# Minibinder replacements against DinB

The target is the damage-inducible protein DinB from a Flavobacteriales bacterium.

Target sequence: MKHLVHQFAAYDLWANTRVVERLQREPEAVLDRYVKSSFPSLRKTIMHIRDADHVWYTRIFGEPDLAMDPGIGSLLHISAALHDKVLPLDGPQLNRQVDYANTKGQRFVQPCWQLLTHCFNHASYHRGQLITLLHQLDLGEVPNTDLVAYQRLLLPGK

Starting binder: MSEREFERLVALEGLRGKFKNNSDYVAFLYDVEERGEITGVQLYEILDEGEYPQYYEEEAKKR

Modelled complex:
């Protein structure tokens, strides 16, 4: 369980880095170009990942000590912060029960590892949308964000 | 977030029932966020994952 969560966190940072760096090569106007999808643009899609990561970080670890700015690079700030918080966690800490509430007045208690894996899986969901949007906007040079591509980098001799 | 900020978000959630349908409520919240009255982080706290904005063709022309 610990190895899975630690690798997932490291993968999430790697994959987010690849999509942010790809999008940063585009003019600002392209990031806001309309495309009919869950979110209407590349920027709205990637910033949704950033916002979700911030909420889950806060629920699990408390408010991050980050100046959240409107640039897409801010996704990497929260991704790195999540990674740094996950790295030292052991099995008992990953099984710690996290108590949180939503705005509907519902309270939930879940082990830390469940919320972390949700967070990283949620980012993967929306990175898939970003890949599709890049194709639909004819932008090319689509980054490879497959988990197995990351895992192969960890193999001996690389 | 502060207790005051969370209470504000609970109040915004409470407005959901005052709209004819959920799509109108979601559009209202995205307008509130676009006006800068809440952040995208605060918007994420209120909306469920499937509650995405709907954009009309005329708004798309601004992009």
């Amino acid at each position: 369980m610990k190895h899975l969560v630690h690798q997932f966190a490291a993968y999430d940072l790697w994959a987010n880095t690849r999509v942010v760096e790809r999008l940063q090569r585009e003019p600002e106007a392209v990031l806001d170009r309309y495309v009919k999808s869950s979110f209407p643009s590349l920027r709205k899609t990637i910033m949704h990942i950033r916002d979700a990561d911030h909420v889950w970080y806060t629920r699990i670890f408390g408010e991050p000590d980050l100046a959240m700015d409107p640039g897409i690079g801010s996704l990497l700030h929260i991704s790195a912060a999540l990674h740094d918080k996950v790295l030292p966690l052991d099995g008992p800490q990953l099984n710690r029960q996290v108590d949180y509430a939503n705005t509907k007045g519902q309270r939930f208690v879940q082990p830390c590892w469940q919320l972390l894996t949700h967070c990283f899986n949620h980012a993967s969901y929306h990175r898939g949308q970003l890949i599709t949007l890049l194709h639909q906007l004819d932008l090319g040079e689509v980054p490879n964000t497959d988990l197995v591509a990351y895992q192969r980098l960890l193999l001996p001799g690389k | 977030m502060s207790e005051r900020e969370f209470e504000r978000l609970v109040a915004l959630e409470g407005l959901r029932g005052k709209f004819k349908n959920n799509s109108d409520y979601v559009a209202f919240l995205y307008d509130v966020e676009e006006r800068g009255e809440i952040t995208g982080v605060q918007l994420y706290e209120i909306l469920d994952e499937g509650e995405y904005p709907q954009y009309y063709e005329e708004e798309a022309k601004k992009r």

All structures and binding effects described here are predicted by computation, and none has been measured.

## The central helix and its flanks

The variant combining Phe6 to Leu, Tyr44 to Leu and Ile46 to Ala is predicted to bind much less strongly than the starting design, which is the initial baseline. In that baseline, binder Tyr44 in helix 3 lies against target His48, Asp51, Ala52 and Val55 and hydrogen-bonds to target Trp56. Binder Phe6 in helix 1 rests on target Asn102 and Thr103, while Ile46 only grazes target Thr103 and Lys104. Every new side chain is smaller, so lost packing is a plausible cause, but the candidate has no reliable modelled placement and the effects cannot be separated.

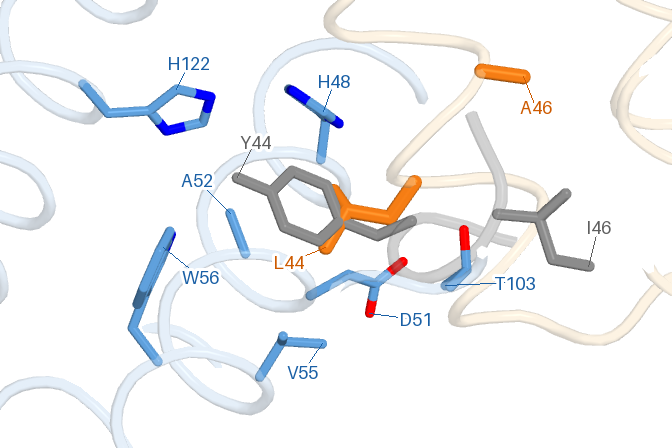
Tyr44 to Leu and Ile46 to Ala near target His48, Val55, Trp56 and Thr103, with old side chains gray, new ones orange and target residues blue. Only one of the repeated predictions is pictured each time, with dashes for its possible hydrogen bonds; the description keeps to bonds found in a majority of the models.

Incorporating Glu33 to Asp is predicted to reduce affinity sharply. Binder Glu33, in helix 2, only brushes target Lys44, yet the Asp candidate cannot be positioned with confidence. So marginal a contact does not explain the loss. Aspartate keeps the charge but suits a helix less well, so the cause may lie within the binder.

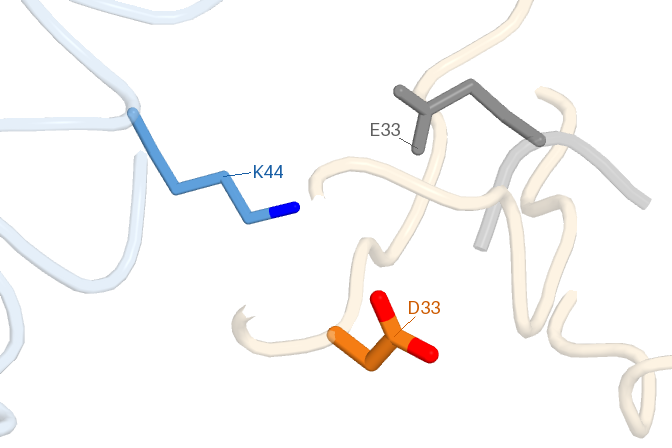
Glu33 to Asp, overlaid on the earlier design's pose, with target Lys44.

After Phe6 to His, Glu45 to Met and Ala60 to Pro, the computed affinity is far lower. Binder Glu45, in helix 3, lies on target Val55, forms a salt bridge with Arg59 and makes a backbone hydrogen bond to Thr103. Methionine cannot supply the charge for that bridge. Histidine makes position 6 more polar, and proline may distort helix 4 where binder Ala60 meets target Tyr34. With no dependable pose, any of these could be responsible.

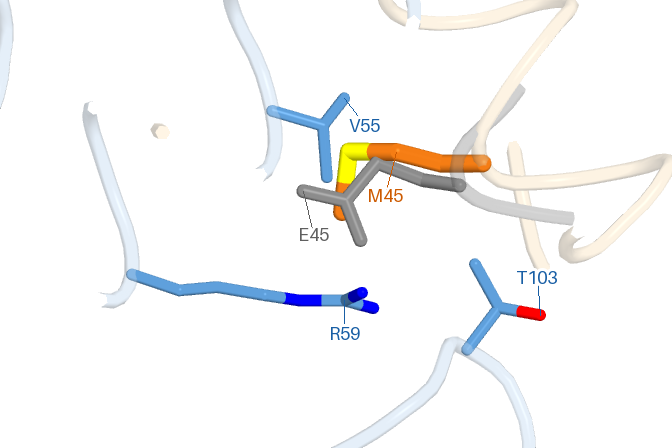
Glu45 to Met, with target Val55, Arg59 and Thr103.

In terms of predicted binding, Glu13 to Met is a large step backward from the baseline. Binder Glu13, in helix 1, contacts target Thr103 and Lys104 and pairs with the lysine's positive charge. Methionine keeps only the Thr103 contact. Binder Phe6 and Val10 also lose touch with that threonine, although Ile46 gains a backbone hydrogen bond to it. This suggests that the salt bridge helps hold helix 1 against the target loop, a job a neutral side chain cannot do.

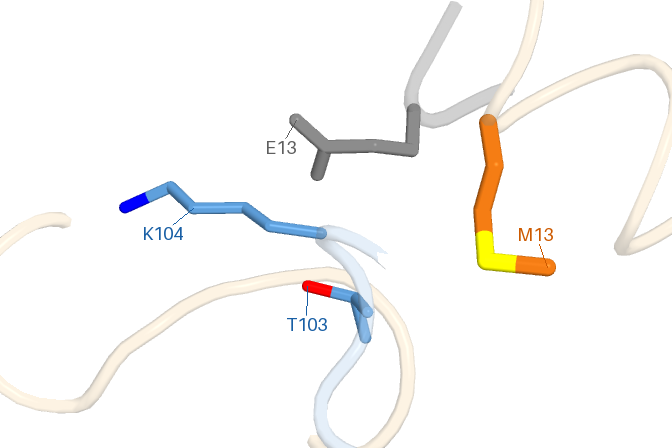
Glu13 to Met, with target Thr103 and Lys104.

## Helix 4 and the charged contacts

The Tyr52 to Phe variant is expected to bind less strongly. Binder Tyr52, in helix 4, sits against target Ser38 and Phe39, whereas phenylalanine contacts Phe39 and His126. Elsewhere, binder Glu13 loses its salt bridge to target Lys104, and Glu45 loses its contacts with target Val55 and Thr103. The cost may therefore come from a shift of the whole binder, more than from any bond made by the hydroxyl.

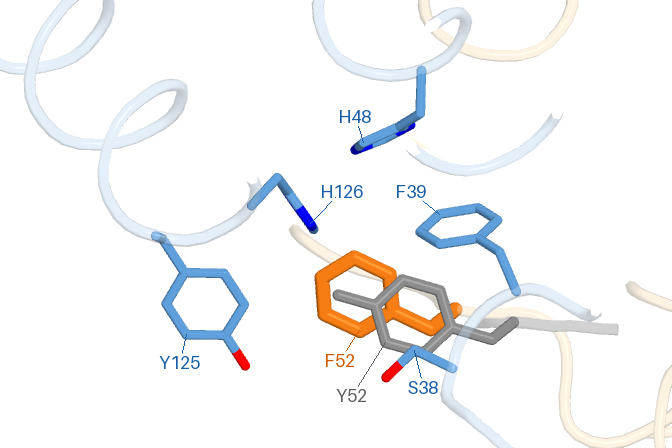
Tyr52 to Phe, with target Ser38, Phe39 and His126.

Incorporating Asp48 to Asn, Glu49 to His and Tyr55 to Trp is expected to reduce affinity greatly. Binder Glu49, in helix 4, hydrogen-bonds to target His48, His122 and His126, and histidine is unlikely to reproduce the way a carboxylate engages this cluster. Asparagine removes the charge that pairs binder loop residue Asp48 with target Lys104, and tryptophan adds bulk where binder Tyr55 meets target Pro40. The model yields no trustworthy complex in which to tell these effects apart.

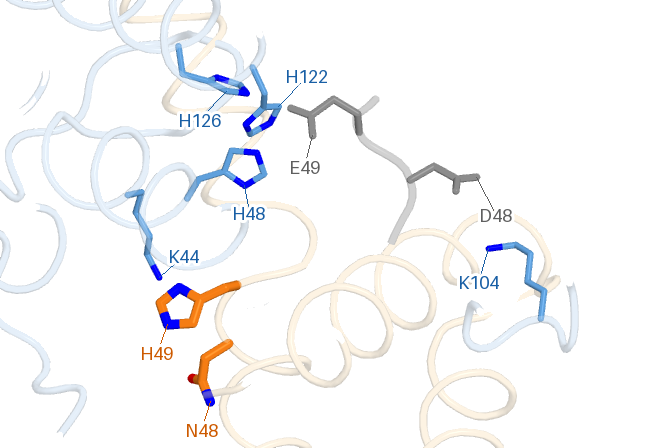
Glu49 to His and Asp48 to Asn, overlaid on the earlier design's pose, with target His48, Lys104, His122 and His126.

After Arg16 to Tyr, Glu45 to Lys and Ile46 to Arg, the predicted affinity is much lower. Binder Arg16, in helix 1, lies near the like-charged target Lys104, so tyrosine could relieve a repulsion. However, Lys45 puts a positive charge in place of the partner of target Arg59, and Arg46 adds another near Lys104. New repulsion is a reasonable inference, though the candidate's placement is too uncertain to confirm it.

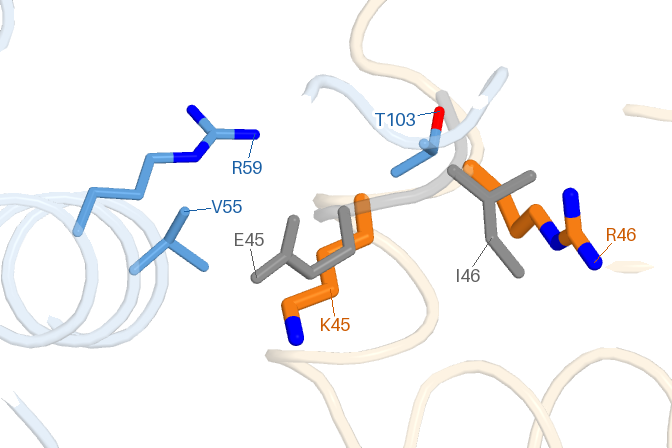
Glu45 to Lys and Ile46 to Arg, with target Val55, Arg59 and Thr103.

## Helix 1 and the central contacts

In terms of computed binding, Arg8 to Tyr is an improvement over the baseline, and it is carried forward. Neither side chain at this helix 1 position contacts the target consistently. Elsewhere, binder Met1 gains a backbone hydrogen bond to target Glu63, Glu13 gains a hydrogen bond to target Thr103, and Tyr52 trades target Ser38 for His48. Binder Glu34 loses its salt bridge to target Lys44, and Tyr55 leaves target Pro40. The benefit appears indirect, perhaps a change in how the binder's helices settle.

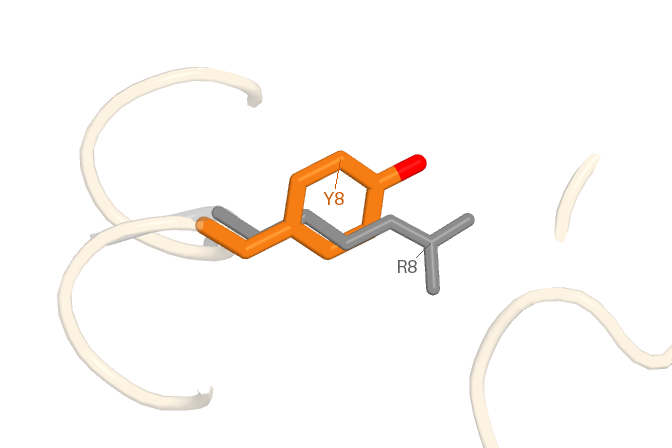
Arg8 to Tyr, with no target residue near enough to be drawn.

The variant with Tyr44 to Trp, Tyr52 to Phe and Arg63 to Tyr is predicted to bind far less strongly than the new baseline. Tryptophan may be too large for the site that binder Tyr44 fills between target His48 and Val55. Phe52 was already unfavorable in the starting design's predictions, and Tyr63 alters the binder's terminal contact with target Tyr34. No convincing pose emerges, so crowding remains a conjecture.

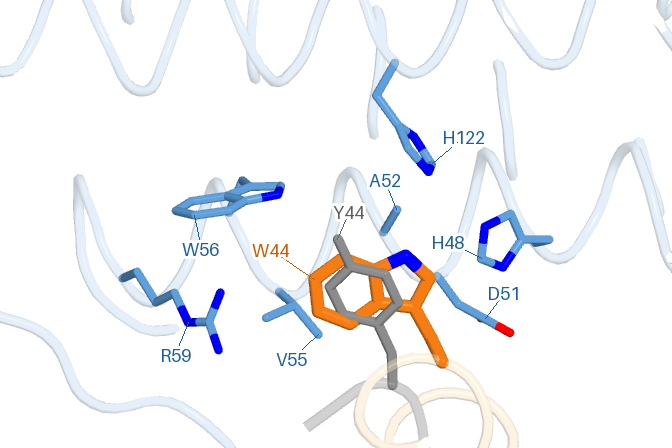
Tyr44 to Trp, with target His48, Asp51, Ala52, Val55 and Trp56.

Incorporating Tyr44 to Asp, Glu45 to Gln and Asp48 to Glu is predicted to weaken binding severely. Aspartate exchanges the binder's broad ring for a short acid close to target Asp51, and glutamine lacks the charge to pair with target Arg59. Binder Asp48 now only skims target Lys104, leaving little contact to lose there. The helix 3 replacements are the likelier causes, but the binding geometry is unresolved.

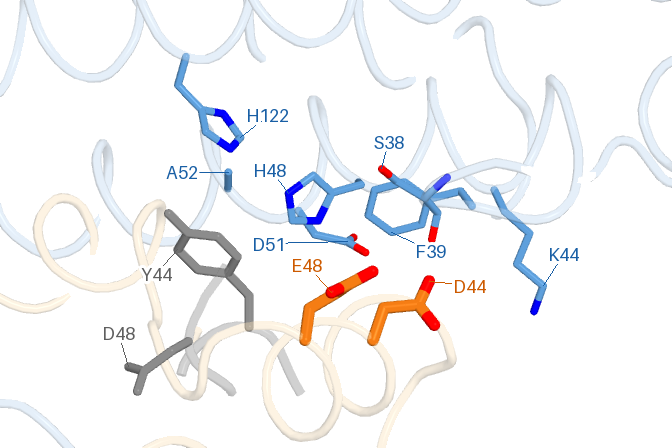
Tyr44 to Asp and Asp48 to Glu, overlaid on the earlier design's pose, with target Lys44, His48, Asp51 and Ala52.

After Glu13 to Phe, Tyr44 to Phe and Ala60 to Asp, the modelled affinity is far lower. Like methionine before it, Phe13 cannot form the salt bridge to target Lys104. Phe44 lacks the hydroxyl for bonding to target Trp56, and Asp60 introduces charge where the binder lightly touches target Tyr34. The loss is consistent with the earlier result at position 13, although this group isolates nothing and has no reliable pose.

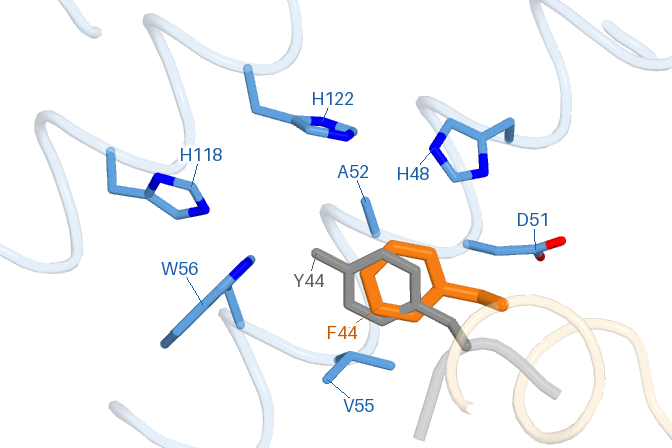
Tyr44 to Phe, with target His48, Ala52, Val55 and Trp56.

In terms of expected binding, the combination of Leu9 to Ser, Arg16 to Ala and Glu49 to His is a major step backward. Binder Leu9 has only a faint contact with target Thr103, and Ala16 removes a positive charge near target Lys104. His49 again takes the carboxylate from the target's histidine cluster, and again the binder cannot be placed with confidence. The recurrence casts suspicion on His49, though serine could also weaken helix 1.

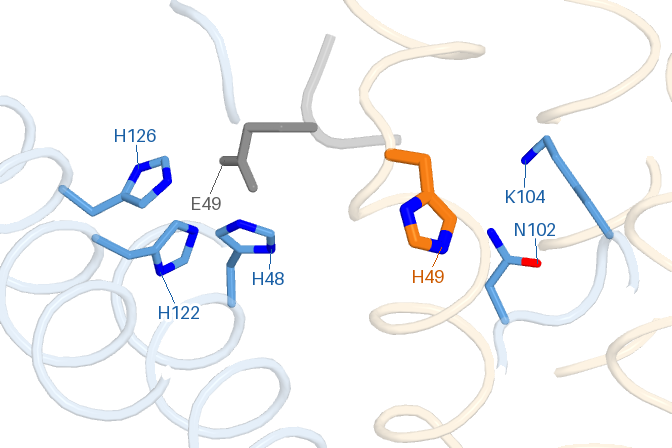
Glu49 to His, overlaid on the earlier design's pose, with target His48, His122 and His126.

The variant with Tyr44 to Phe alone is predicted to bind less strongly. The binder's ring still lies against target His48, Ala52 and Val55, but the Asp51 contact and the hydrogen bond to Trp56 are gone. The ring thus seems to provide most of the packing, with the hydroxyl adding to the fit in this baseline.

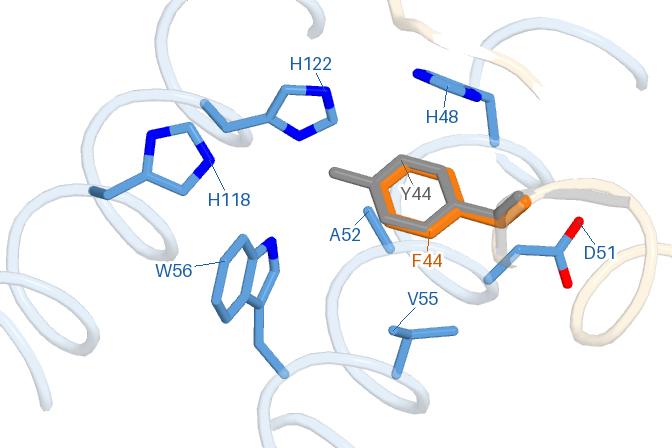
Tyr44 to Phe, with target His48, Asp51, Ala52, Val55 and Trp56.

## The interface rim and the histidine cluster

Incorporating Phe6 to Trp, Val41 to Ala and Tyr52 to Leu is predicted to boost affinity, and all three enter the baseline. Binder Trp6 covers target Ala101, Asn102 and Thr103 as phenylalanine did, but with a broader ring. Ala41, in helix 3, keeps target Asp51 and His54 and gives up Met68, while Leu52 keeps target Phe39 and gives up His48. Binder Val10 leaves target Thr103, and Tyr44 loses its hydrogen bond to target Trp56, so that bond appears dispensable here. A larger ring and two smaller side chains may seat the binder better, but no single replacement can be credited.

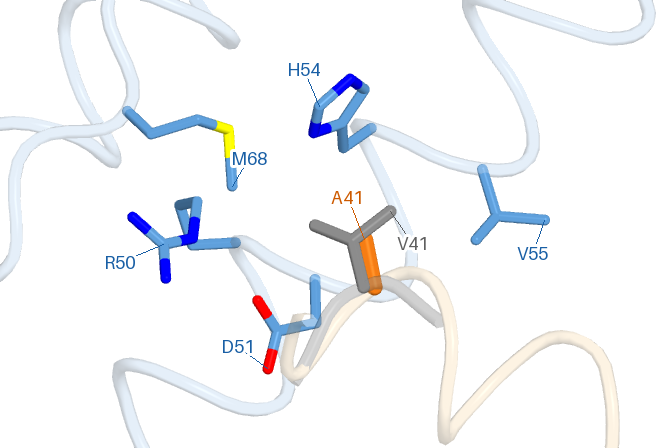
Val41 to Ala, with target Asp51, His54 and Met68.

After Glu33 to Lys, Asp48 to Pro and Pro53 to Gln, the computed affinity is higher, and this candidate becomes the baseline. Binder positions 33 and 48 make no persistent target contact before or after. Pro53, in helix 4, rests on target Ser38 and Phe39, whereas glutamine only grazes Ser38, Tyr125 and His126. Binder Glu51 gains a salt bridge to target Lys104, Ala60 gains contact with target Lys36, and Ala41 no longer packs against target Asp51. Removing a proline from the helix and placing one in the preceding loop may reposition helix 4, although the contributions are not isolated.

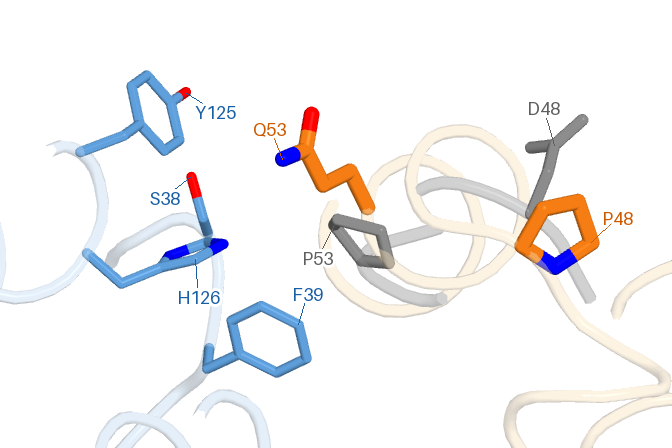
Pro53 to Gln and Asp48 to Pro, with target Ser38, Phe39, Tyr125 and His126.

In terms of predicted binding, Glu49 to Asp is a step backward from the baseline. The binder's aspartate retains the hydrogen bonds to target His48, His122 and His126 and still lies against His122, but it loses the packing against His48. Glutamate's extra methylene apparently lets it reach the cluster while also filling the space beside it.

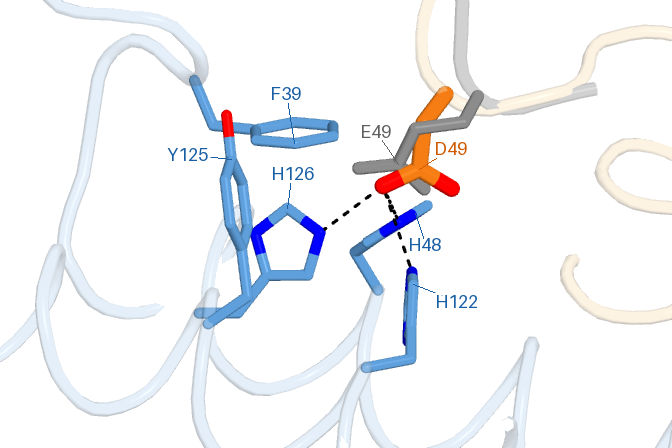
Glu49 to Asp, with target His48, His122 and His126.

## The resulting design and what the target favors

The best design carries Phe6 to Trp, Arg8 to Tyr, Glu33 to Lys, Val41 to Ala, Asp48 to Pro, Tyr52 to Leu and Pro53 to Gln. It is predicted to bind far better than the starting design, and its interface is modelled with confidence.

Final binder: MSEREWEYLVALEGLRGKFKNNSDYVAFLYDVKERGEITGAQLYEILPEGELQQYYEEEAKKR

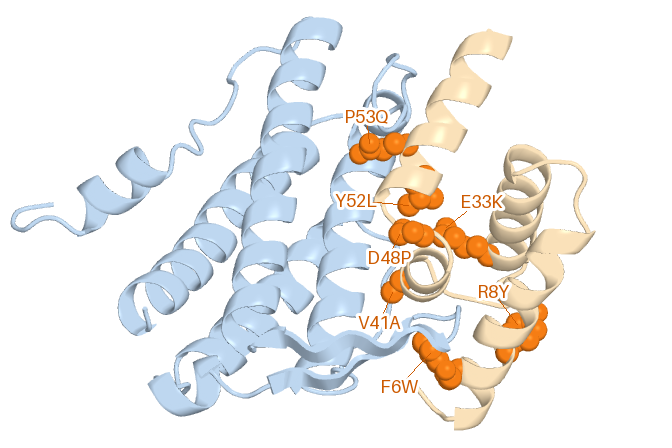
The whole final complex, with the target pale blue, the binder pale orange and the side chains that differ from the start as orange spheres.

The predictions favor acidic side chains facing the target's basic residues and histidines. Binder Glu13 pairs with target Lys104, joined by Glu51, and Glu49 engages target His48, His122 and His126 better than the shorter aspartate. Binder Glu45 pairs with target Arg59, though it is only ever replaced alongside other residues.

For packing, the predictions favor tyrosine at binder position 44, against target His48, Ala52 and Val55, and a large aromatic ring at position 6, over target Ala101 to Thr103. Alanine at 41 beside target His54 and leucine at 52 on target Phe39 are favored as a set with Trp6. Positions with little direct contact also matter, as Tyr8 and the group of Lys33, Pro48 and Gln53 show.

The computed results argue against losing the acid at binder position 13, shortening Glu33 or Glu49 to aspartate, and exchanging Tyr44 or Tyr52 for phenylalanine. On the weaker evidence of combined replacements, they also disfavor histidine at 49, a neutral or positive residue at 45, and leucine, aspartate or tryptophan at 44.